User: An arginine on one of this target's loops lies against both helices of a 66-residue minibinder. The target is a CIA30 family protein from Bacteroidota.

Target: MPFLFLALSFSLSVNNKLIFDFNKNCALNKWIVVNDDVMGGKSNGKLILNKAGNAVFKGEVSLENNGGFSSIRYKMKKTTTPKKSYISMKIRGDGKRYQLRIKEKSNDYYSYVKYFQTSNVWEEIKIPINSMYPSFRGRKIDKENFNKTSIEEIGFLIGNKKQEKFNLEIDKIELSTK

Starting binder: NGSTPAEIRAQMQQARQDLADEVAQAPRRAAESGGKDPDGIELMNEIADLYIDFTDRMRALERRLQ

The two are predicted to dock like this:
Amino acid sequence: MPFLFLALSFSLSVNNKLIFDFNKNCALNKWIVVNDDVMGGKSNGKLILNKAGNAVFKGEVSLENNGGFSSIRYKMKKTTTPKKSYISMKIRGDGKRYQLRIKEKSNDYYSYVKYFQTSNVWEEIKIPINSMYPSFRGRKIDKENFNKTSIEEIGFLIGNKKQEKFNLEIDKIELSTK
Amino acid sequence: NGSTPAEIRAQMQQARQDLADEVAQAPRRAAESGGKDPDGIELMNEIADLYIDFTDRMRALERRLQ
Repeated sequence: MPFLFLALSFSLSVNNKLIFDFNKNCALNKWIVVNDDVMGGKSNGKLILNKAGNAVFKGEVSLENNGGFSSIRYKMKKTTTPKKSYISMKIRGDGKRYQLRIKEKSNDYYSYVKYFQTSNVWEEIKIPINSMYPSFRGRKIDKENFNKTSIEEIGFLIGNKKQEKFNLEIDKIELSTK
Repeated sequence: NGSTPAEIRAQMQQARQDLADEVAQAPRRAAESGGKDPDGIELMNEIADLYIDFTDRMRALERRLQ
């Protein structure tokens, strides 16, 4: 009866909303890399696709010249966020800490942020969207954690106030209710 | 809106000046916080936000020149 279990598994996987599936044919160029080199920083993060069809956000963060970060972000189509939603990410990191960032509207002046720790193995990281705190100019602001009904932007940032190489492999990003 | 190309280029130059000014002031703002950012993480995040916002502003202005 293995085919019945396959059908049930497929049916259950359709409950998540796909934010981005990295694969050999994905539009990786819809992701924008922003490094600190705009005003002379030396960080050199990049986003590439590997042979497995996963994204790799990698490089080296430098503290030189008022630098200290690398980031990627993606303007997504408006995606409804039911109450008690999670950003679910299938990720293999490097044991370093990263920020997940989202915006309700892409032109909002502030972002919702959550730090997450990675390991050196493949894992599913699930971040409750209502745990993401509003941040403007590096500071938490006096607004509630995420309580909106949709998102239009998602991104990642590494910046731990140290010079470090980094490697974050991402298979897919989903919005889930479990 | 109805801005000329010269006005758009002036806005791009203003965006560069605004970024330079904000980046130059950020360490002083962090020092004035009374040691509430001992690891420098908030300062680094402020710089990151400034650079990200600048990138958005420049891309929007560049599209208006096209």

How do they meet?

Advisor: The binder's second helix lies across the target's strands and loops, while its first touches Met39 and that arginine, Arg137. Every structure and outcome here is computed, not measured. Each candidate is compared with the template, the best design so far.

User: Would R29K+Y51L hurt how this binder sticks to the target?

Advisor: Yes, it's predicted to hurt badly, leaving no reliable pose. The binder's Tyr51, on the second helix, rests against the target's Asp36, Val38, Met39 and Phe69, a pocket leucine may underfill. Lysine keeps the first helix's positive charge near the target's Arg137. Neither swap is isolated.

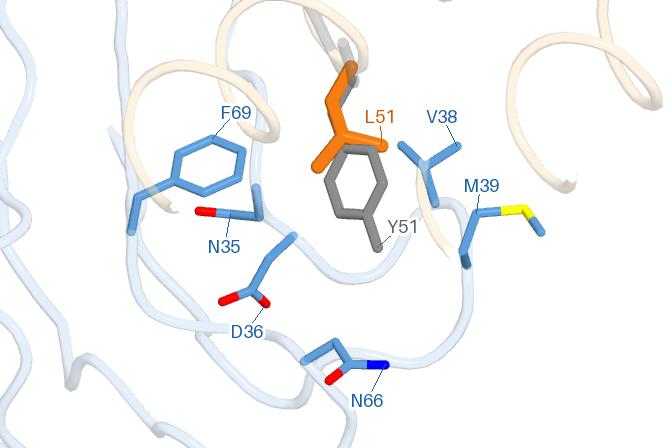
Y51L, overlaid on the earlier pose, near Asp36, Val38, Met39 and Phe69, with the old side chain gray, the new orange and target residues blue. The close-ups each come from a single predicted structure, whose polar contacts are dashed; the description keeps to bonds found in a majority of the models.

User: Will E22A+M44K let the binder engage more strongly?

Advisor: No, far less strongly, by prediction, with no dependable pose. Alanine cannot keep the binder's Glu22 salt bridge to the target's Arg137. Lysine brings charge where the binder's Met44 lies on the target's Gly68 and Gly159. Either could be responsible.

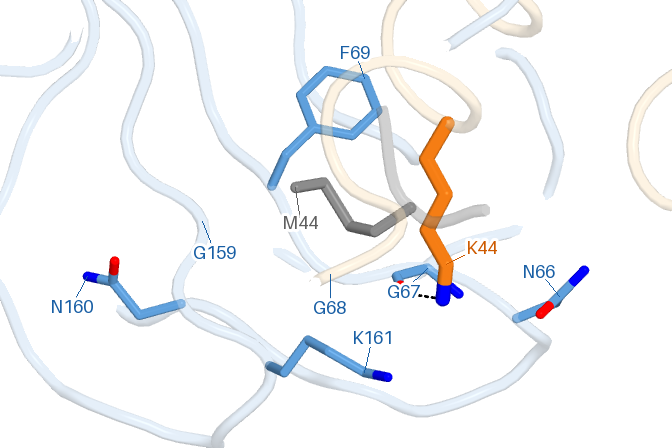
M44K near the target's Gly68, Gly159 and Lys161.

User: Choose one label for E22M+F54D: beneficial, detrimental, or neutral.

Advisor: Detrimental, severely so in the prediction, which cannot place the binder confidently. Methionine gives up the same salt bridge, while aspartate replaces the binder's Phe54, whose ring covers the target's Val38. Charge probably suits that greasy spot poorly.

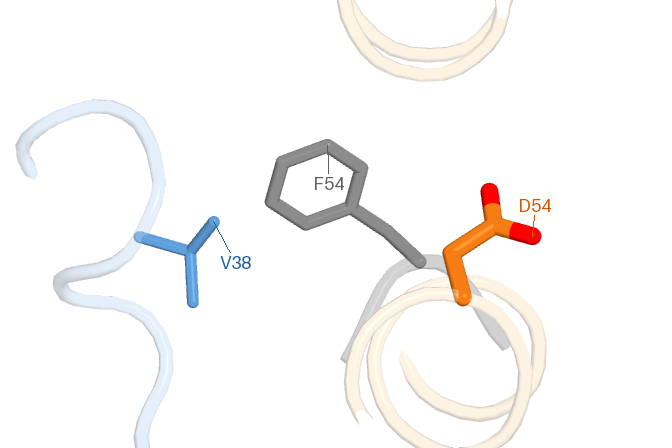
F54D, overlaid on the earlier pose, beside the target's Val38.

User: Is the I52R variant predicted to bind more strongly?

Advisor: No, it appears to bind far more weakly, without a settled pose. The binder's Ile52 nestles against the target's Val34 and Arg73, both on strands. Arginine there likely spoils the hydrophobic fit and repels Arg73.

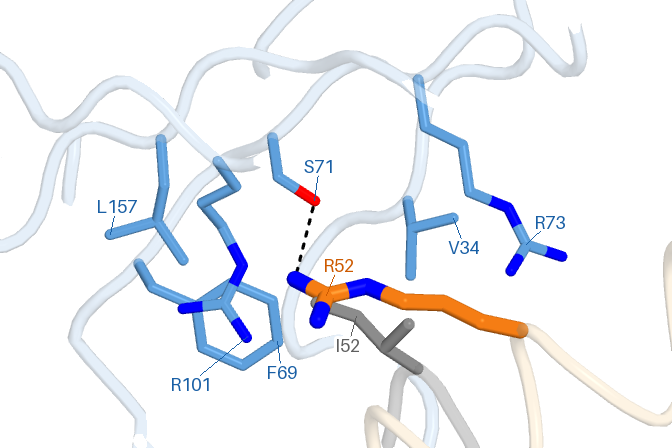
I52R among the target's Val34, Phe69, Arg73 and Arg101.

User: Would A48G hurt binding?

Advisor: Yes, it's predicted to hurt greatly, and no convincing pose remains. The binder's Ala48 presses its methyl group against the target's Phe69. Glycine removes that group and may also loosen the second helix.

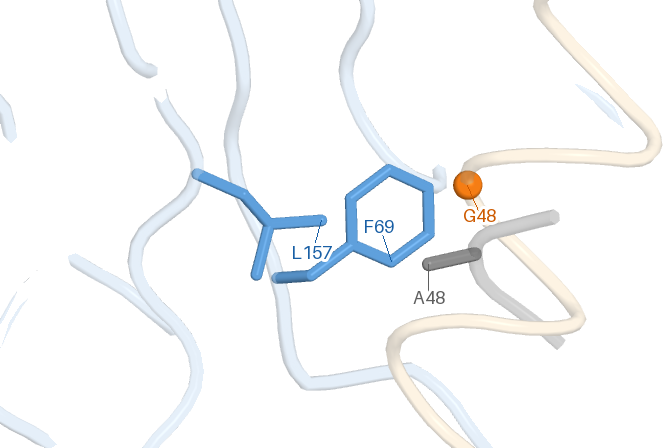
A48G beside the target's Phe69 and Leu157.

User: Will T55D let the binder engage more strongly?

Advisor: Yes, more strongly, according to the model. Like the threonine before it, the binder's Asp55 touches the target's Val34, but it adds a salt bridge to Arg73, the likely source of the gain. The binder's Leu19 and Ala20 also pick up contacts with the target's Val38 and Met39, respectively. This candidate becomes the template.

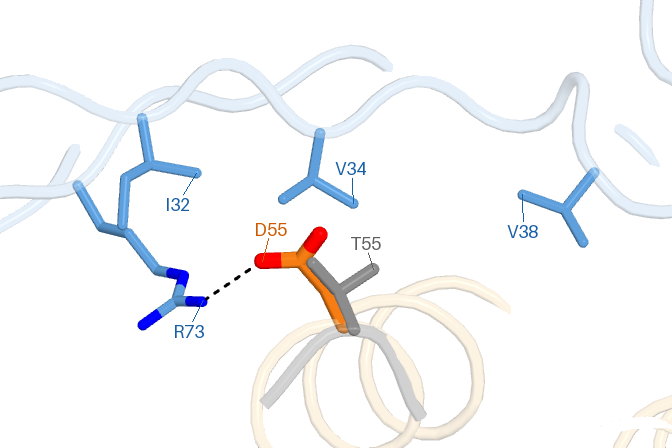
T55D with the target's Val34 and Arg73.

User: Which label fits Y51F+D56Y: beneficial, detrimental, or neutral?

Advisor: Detrimental, with a large predicted loss and no trustworthy pose. In the template, the binder's Tyr51 hydrogen-bonds to the backbone of the target's Asp36 and Met39, which needs the hydroxyl phenylalanine lacks. Replacing the binder's Asp56 also forfeits salt bridges to the target's Arg73 and Lys75.

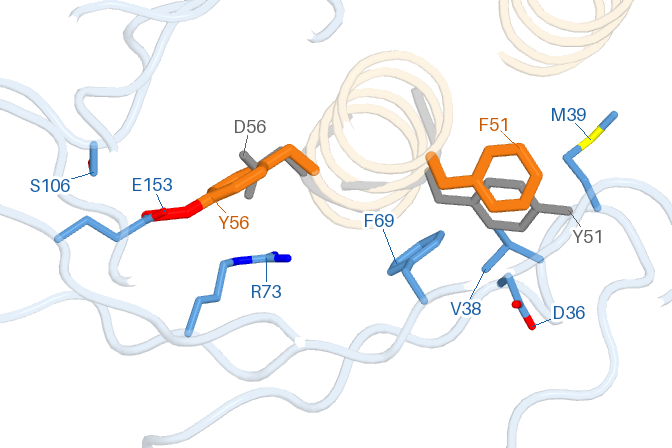
Y51F+D56Y near the target's Asp36, Met39, Phe69 and Arg73.

User: Is E46T+Y51F predicted to bind more strongly?

Advisor: No, it appears far weaker, again with no reliable pose. The binder's Glu46 leans on the target's Arg137 and pairs with Arg139, a charge pairing threonine cannot make. Both candidates carrying Y51F fare badly, which suggests the hydroxyl matters, though each also loses an acid.

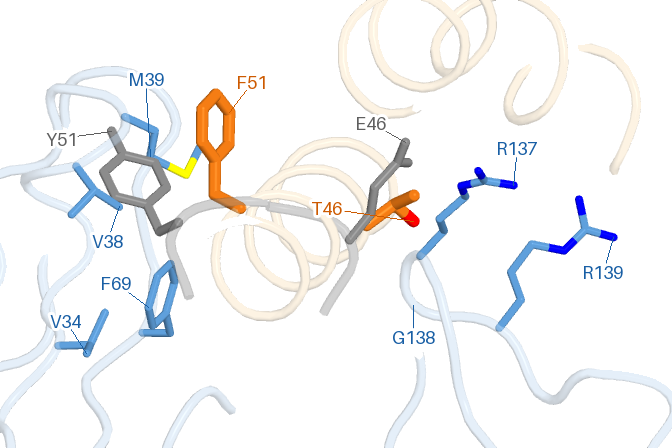
E46T+Y51F near the target's Met39, Phe69, Arg137 and Arg139.

User: Would M44F hurt how the binder sticks?

Advisor: Yes, it's predicted to hurt a lot. The binder's Met44 now lies along the target's Gly67, Gly68, Gly159 and Lys161. Phenylalanine keeps Lys161 and reaches Leu63 but leaves the glycines, and the first helix loses some packing. A rigid ring seems to fit poorly against this stretch of backbone.

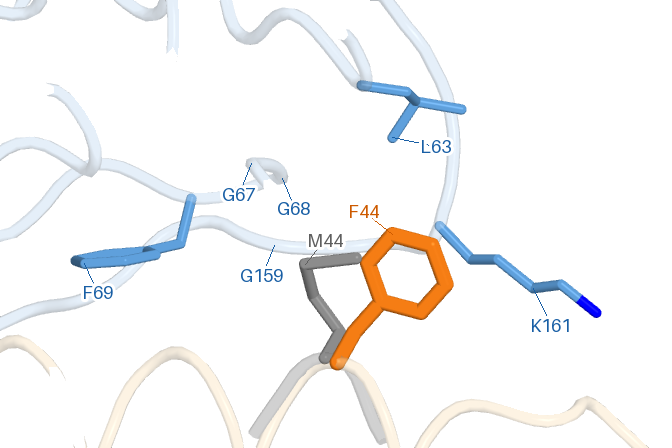
M44F among the target's Leu63, Gly67, Gly68, Gly159 and Lys161.

User: Will E42W let the binder engage more strongly?

Advisor: No, it's expected to engage much less strongly. The binder's Glu42, early in the second helix, forms a salt bridge with the target's Arg139. Tryptophan still touches that arginine, but bulk apparently cannot substitute for opposite charge.

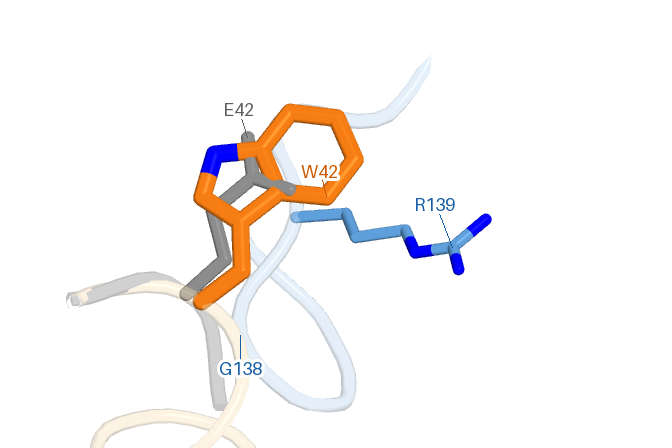
E42W beside the target's Gly138 and Arg139.

User: Choose a label for E22M alone: beneficial, detrimental, or neutral.

Advisor: Detrimental, as modelled. The binder's salt bridge to the target's Arg137 becomes simple packing, and the contacts gained by binder residues Leu19 and Ala20 disappear. The acid probably helps anchor the first helix. The loss is milder than with E22M+F54D, hinting that F54D did harm too, although the template differs.

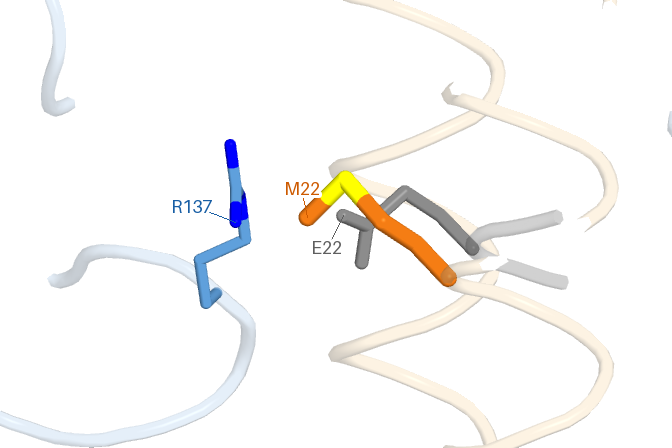
E22M beside the target's Arg137.

User: Is A48K+I52M predicted to bind more strongly?

Advisor: No, it appears much weaker, and the pose becomes uncertain. Lysine puts a long, charged chain where the binder's Ala48 meets the target's Phe69, probably crowding it. Methionine stays hydrophobic but changes the shape facing the target's Val34 and Arg73, so blame cannot be assigned.

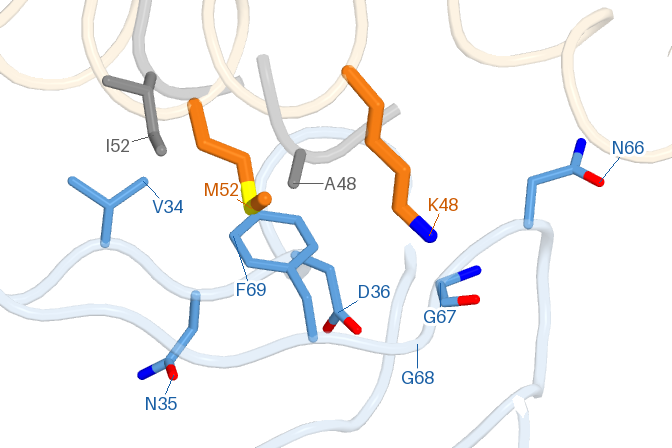
A48K+I52M, overlaid on the earlier pose, near the target's Val34 and Phe69.

User: Would D39T+E42V hurt binding?

Advisor: Yes, it's predicted to hurt. Position 39, in the binder's loop, only grazes the target's Lys161 with either side chain. Valine at 42 touches the target's Arg139 but loses the salt bridge. That echoes E42W and makes the missing charge the likelier cause.

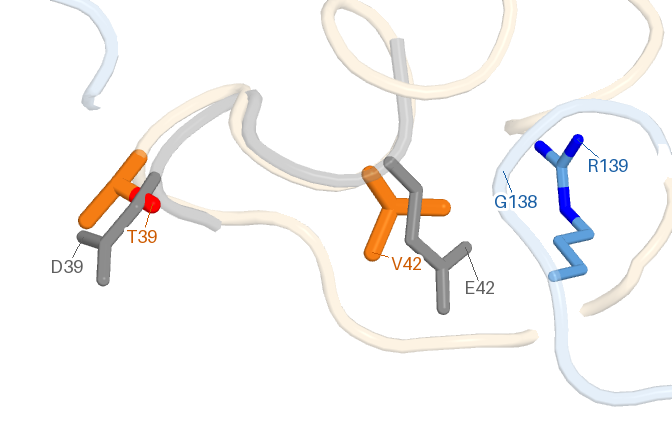
D39T+E42V, with the target's Gly138 and Arg139.

User: Will G34P+M44I let the binder engage more strongly?

Advisor: Yes, the prediction is stronger engagement. The binder's Ile44 gives up the target's Gly67 but keeps Gly68, Gly159 and Lys161. Nearby, the binder's Asn45 gains a hydrogen bond to the target's Arg101, and its Ile47 moves from Asn66 to Phe69. Compact isoleucine may seat the helix better. Position 34 has no lasting target contact before or after, but proline could stiffen the binder's loop, so neither swap gets sole credit. Both join the template.

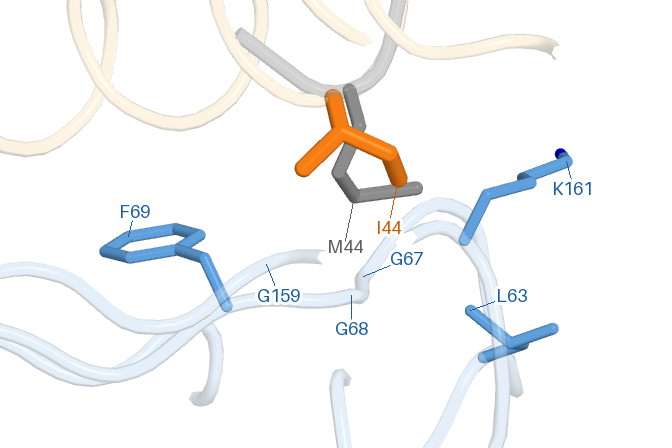
M44I beside the target's Gly68, Phe69, Gly159 and Lys161.

User: How would you label I41W+L50E: beneficial, detrimental, or neutral?

Advisor: Detrimental, by a wide predicted margin. The binder's Ile41 touches the target's Asn160, and tryptophan extends this to Arg97 and Gly159. Glutamate turns the binder's Leu50 packing against the target's Arg137 into a salt bridge. These look like gains, so the contacts don't explain the result.

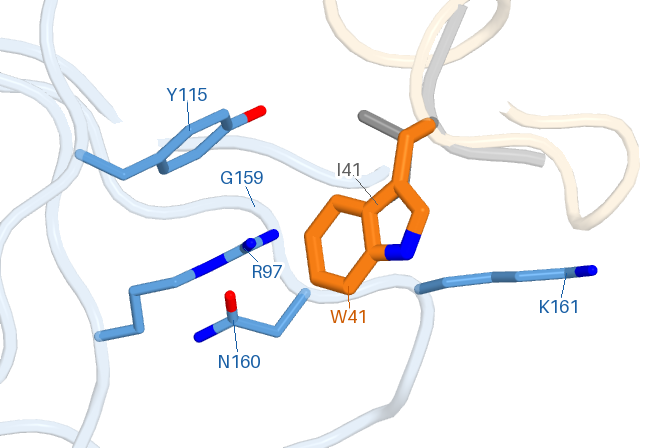
I41W near the target's Arg97, Gly159 and Asn160.

User: Is R59H predicted to bind more strongly?

Advisor: No, it appears comparable. The binder's Arg59, late in the second helix, touches the target's Ile32 but sits near the like-charged Arg73. Histidine keeps no steady contact, so lost packing and relieved repulsion may cancel. The template stays.

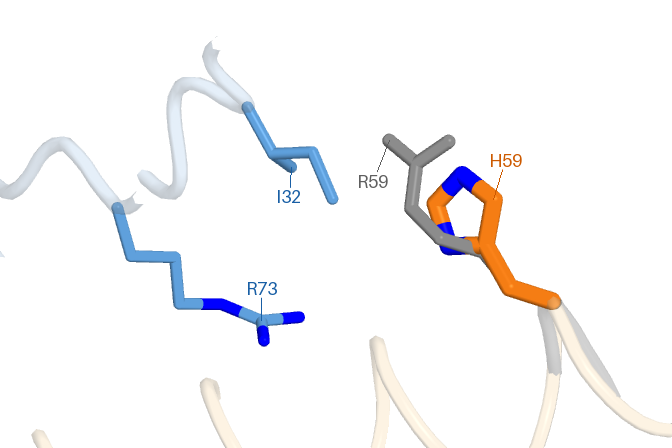
R59H near the target's Ile32 and Arg73.

User: Which design comes out best, and what does this target want?

Advisor: The best carries G34P+M44I+T55D. It is predicted to bind far better than the start, with a confidently modelled interface.

Final binder: NGSTPAEIRAQMQQARQDLADEVAQAPRRAAESPGKDPDGIELINEIADLYIDFDDRMRALERRLQ

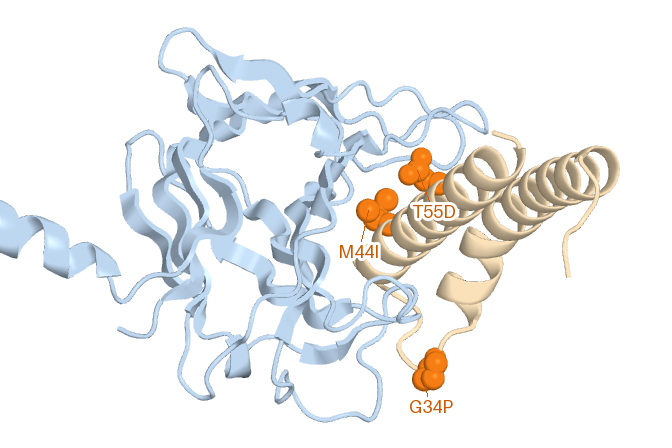
The final complex, with the target pale blue, the binder pale orange and the changed side chains as orange spheres.

The predictions favor acids facing the target's arginines: binder Glu22 at Arg137, Glu42 at Arg139 and Asp55 at Arg73. The binder's Asp49 and Asp56 add salt bridges and its Asn45 adds hydrogen bonds, though none is tested alone.

Between these, they favor closely fitting nonpolar side chains: binder Ala48 on the target's Phe69, Ile52 on Val34 and, less certainly, Phe54 on Val38 and Ile44 on the glycine-rich loops. Tyrosine at binder position 51 seems best kept for both its ring and its hydroxyl.

They disfavor glycine at binder position 48, arginine at 52, phenylalanine at 44 and hydrophobic replacements for the acids at 22 and 42. Charges at 44, 48 and 54 are suspect, but appear only in paired swaps.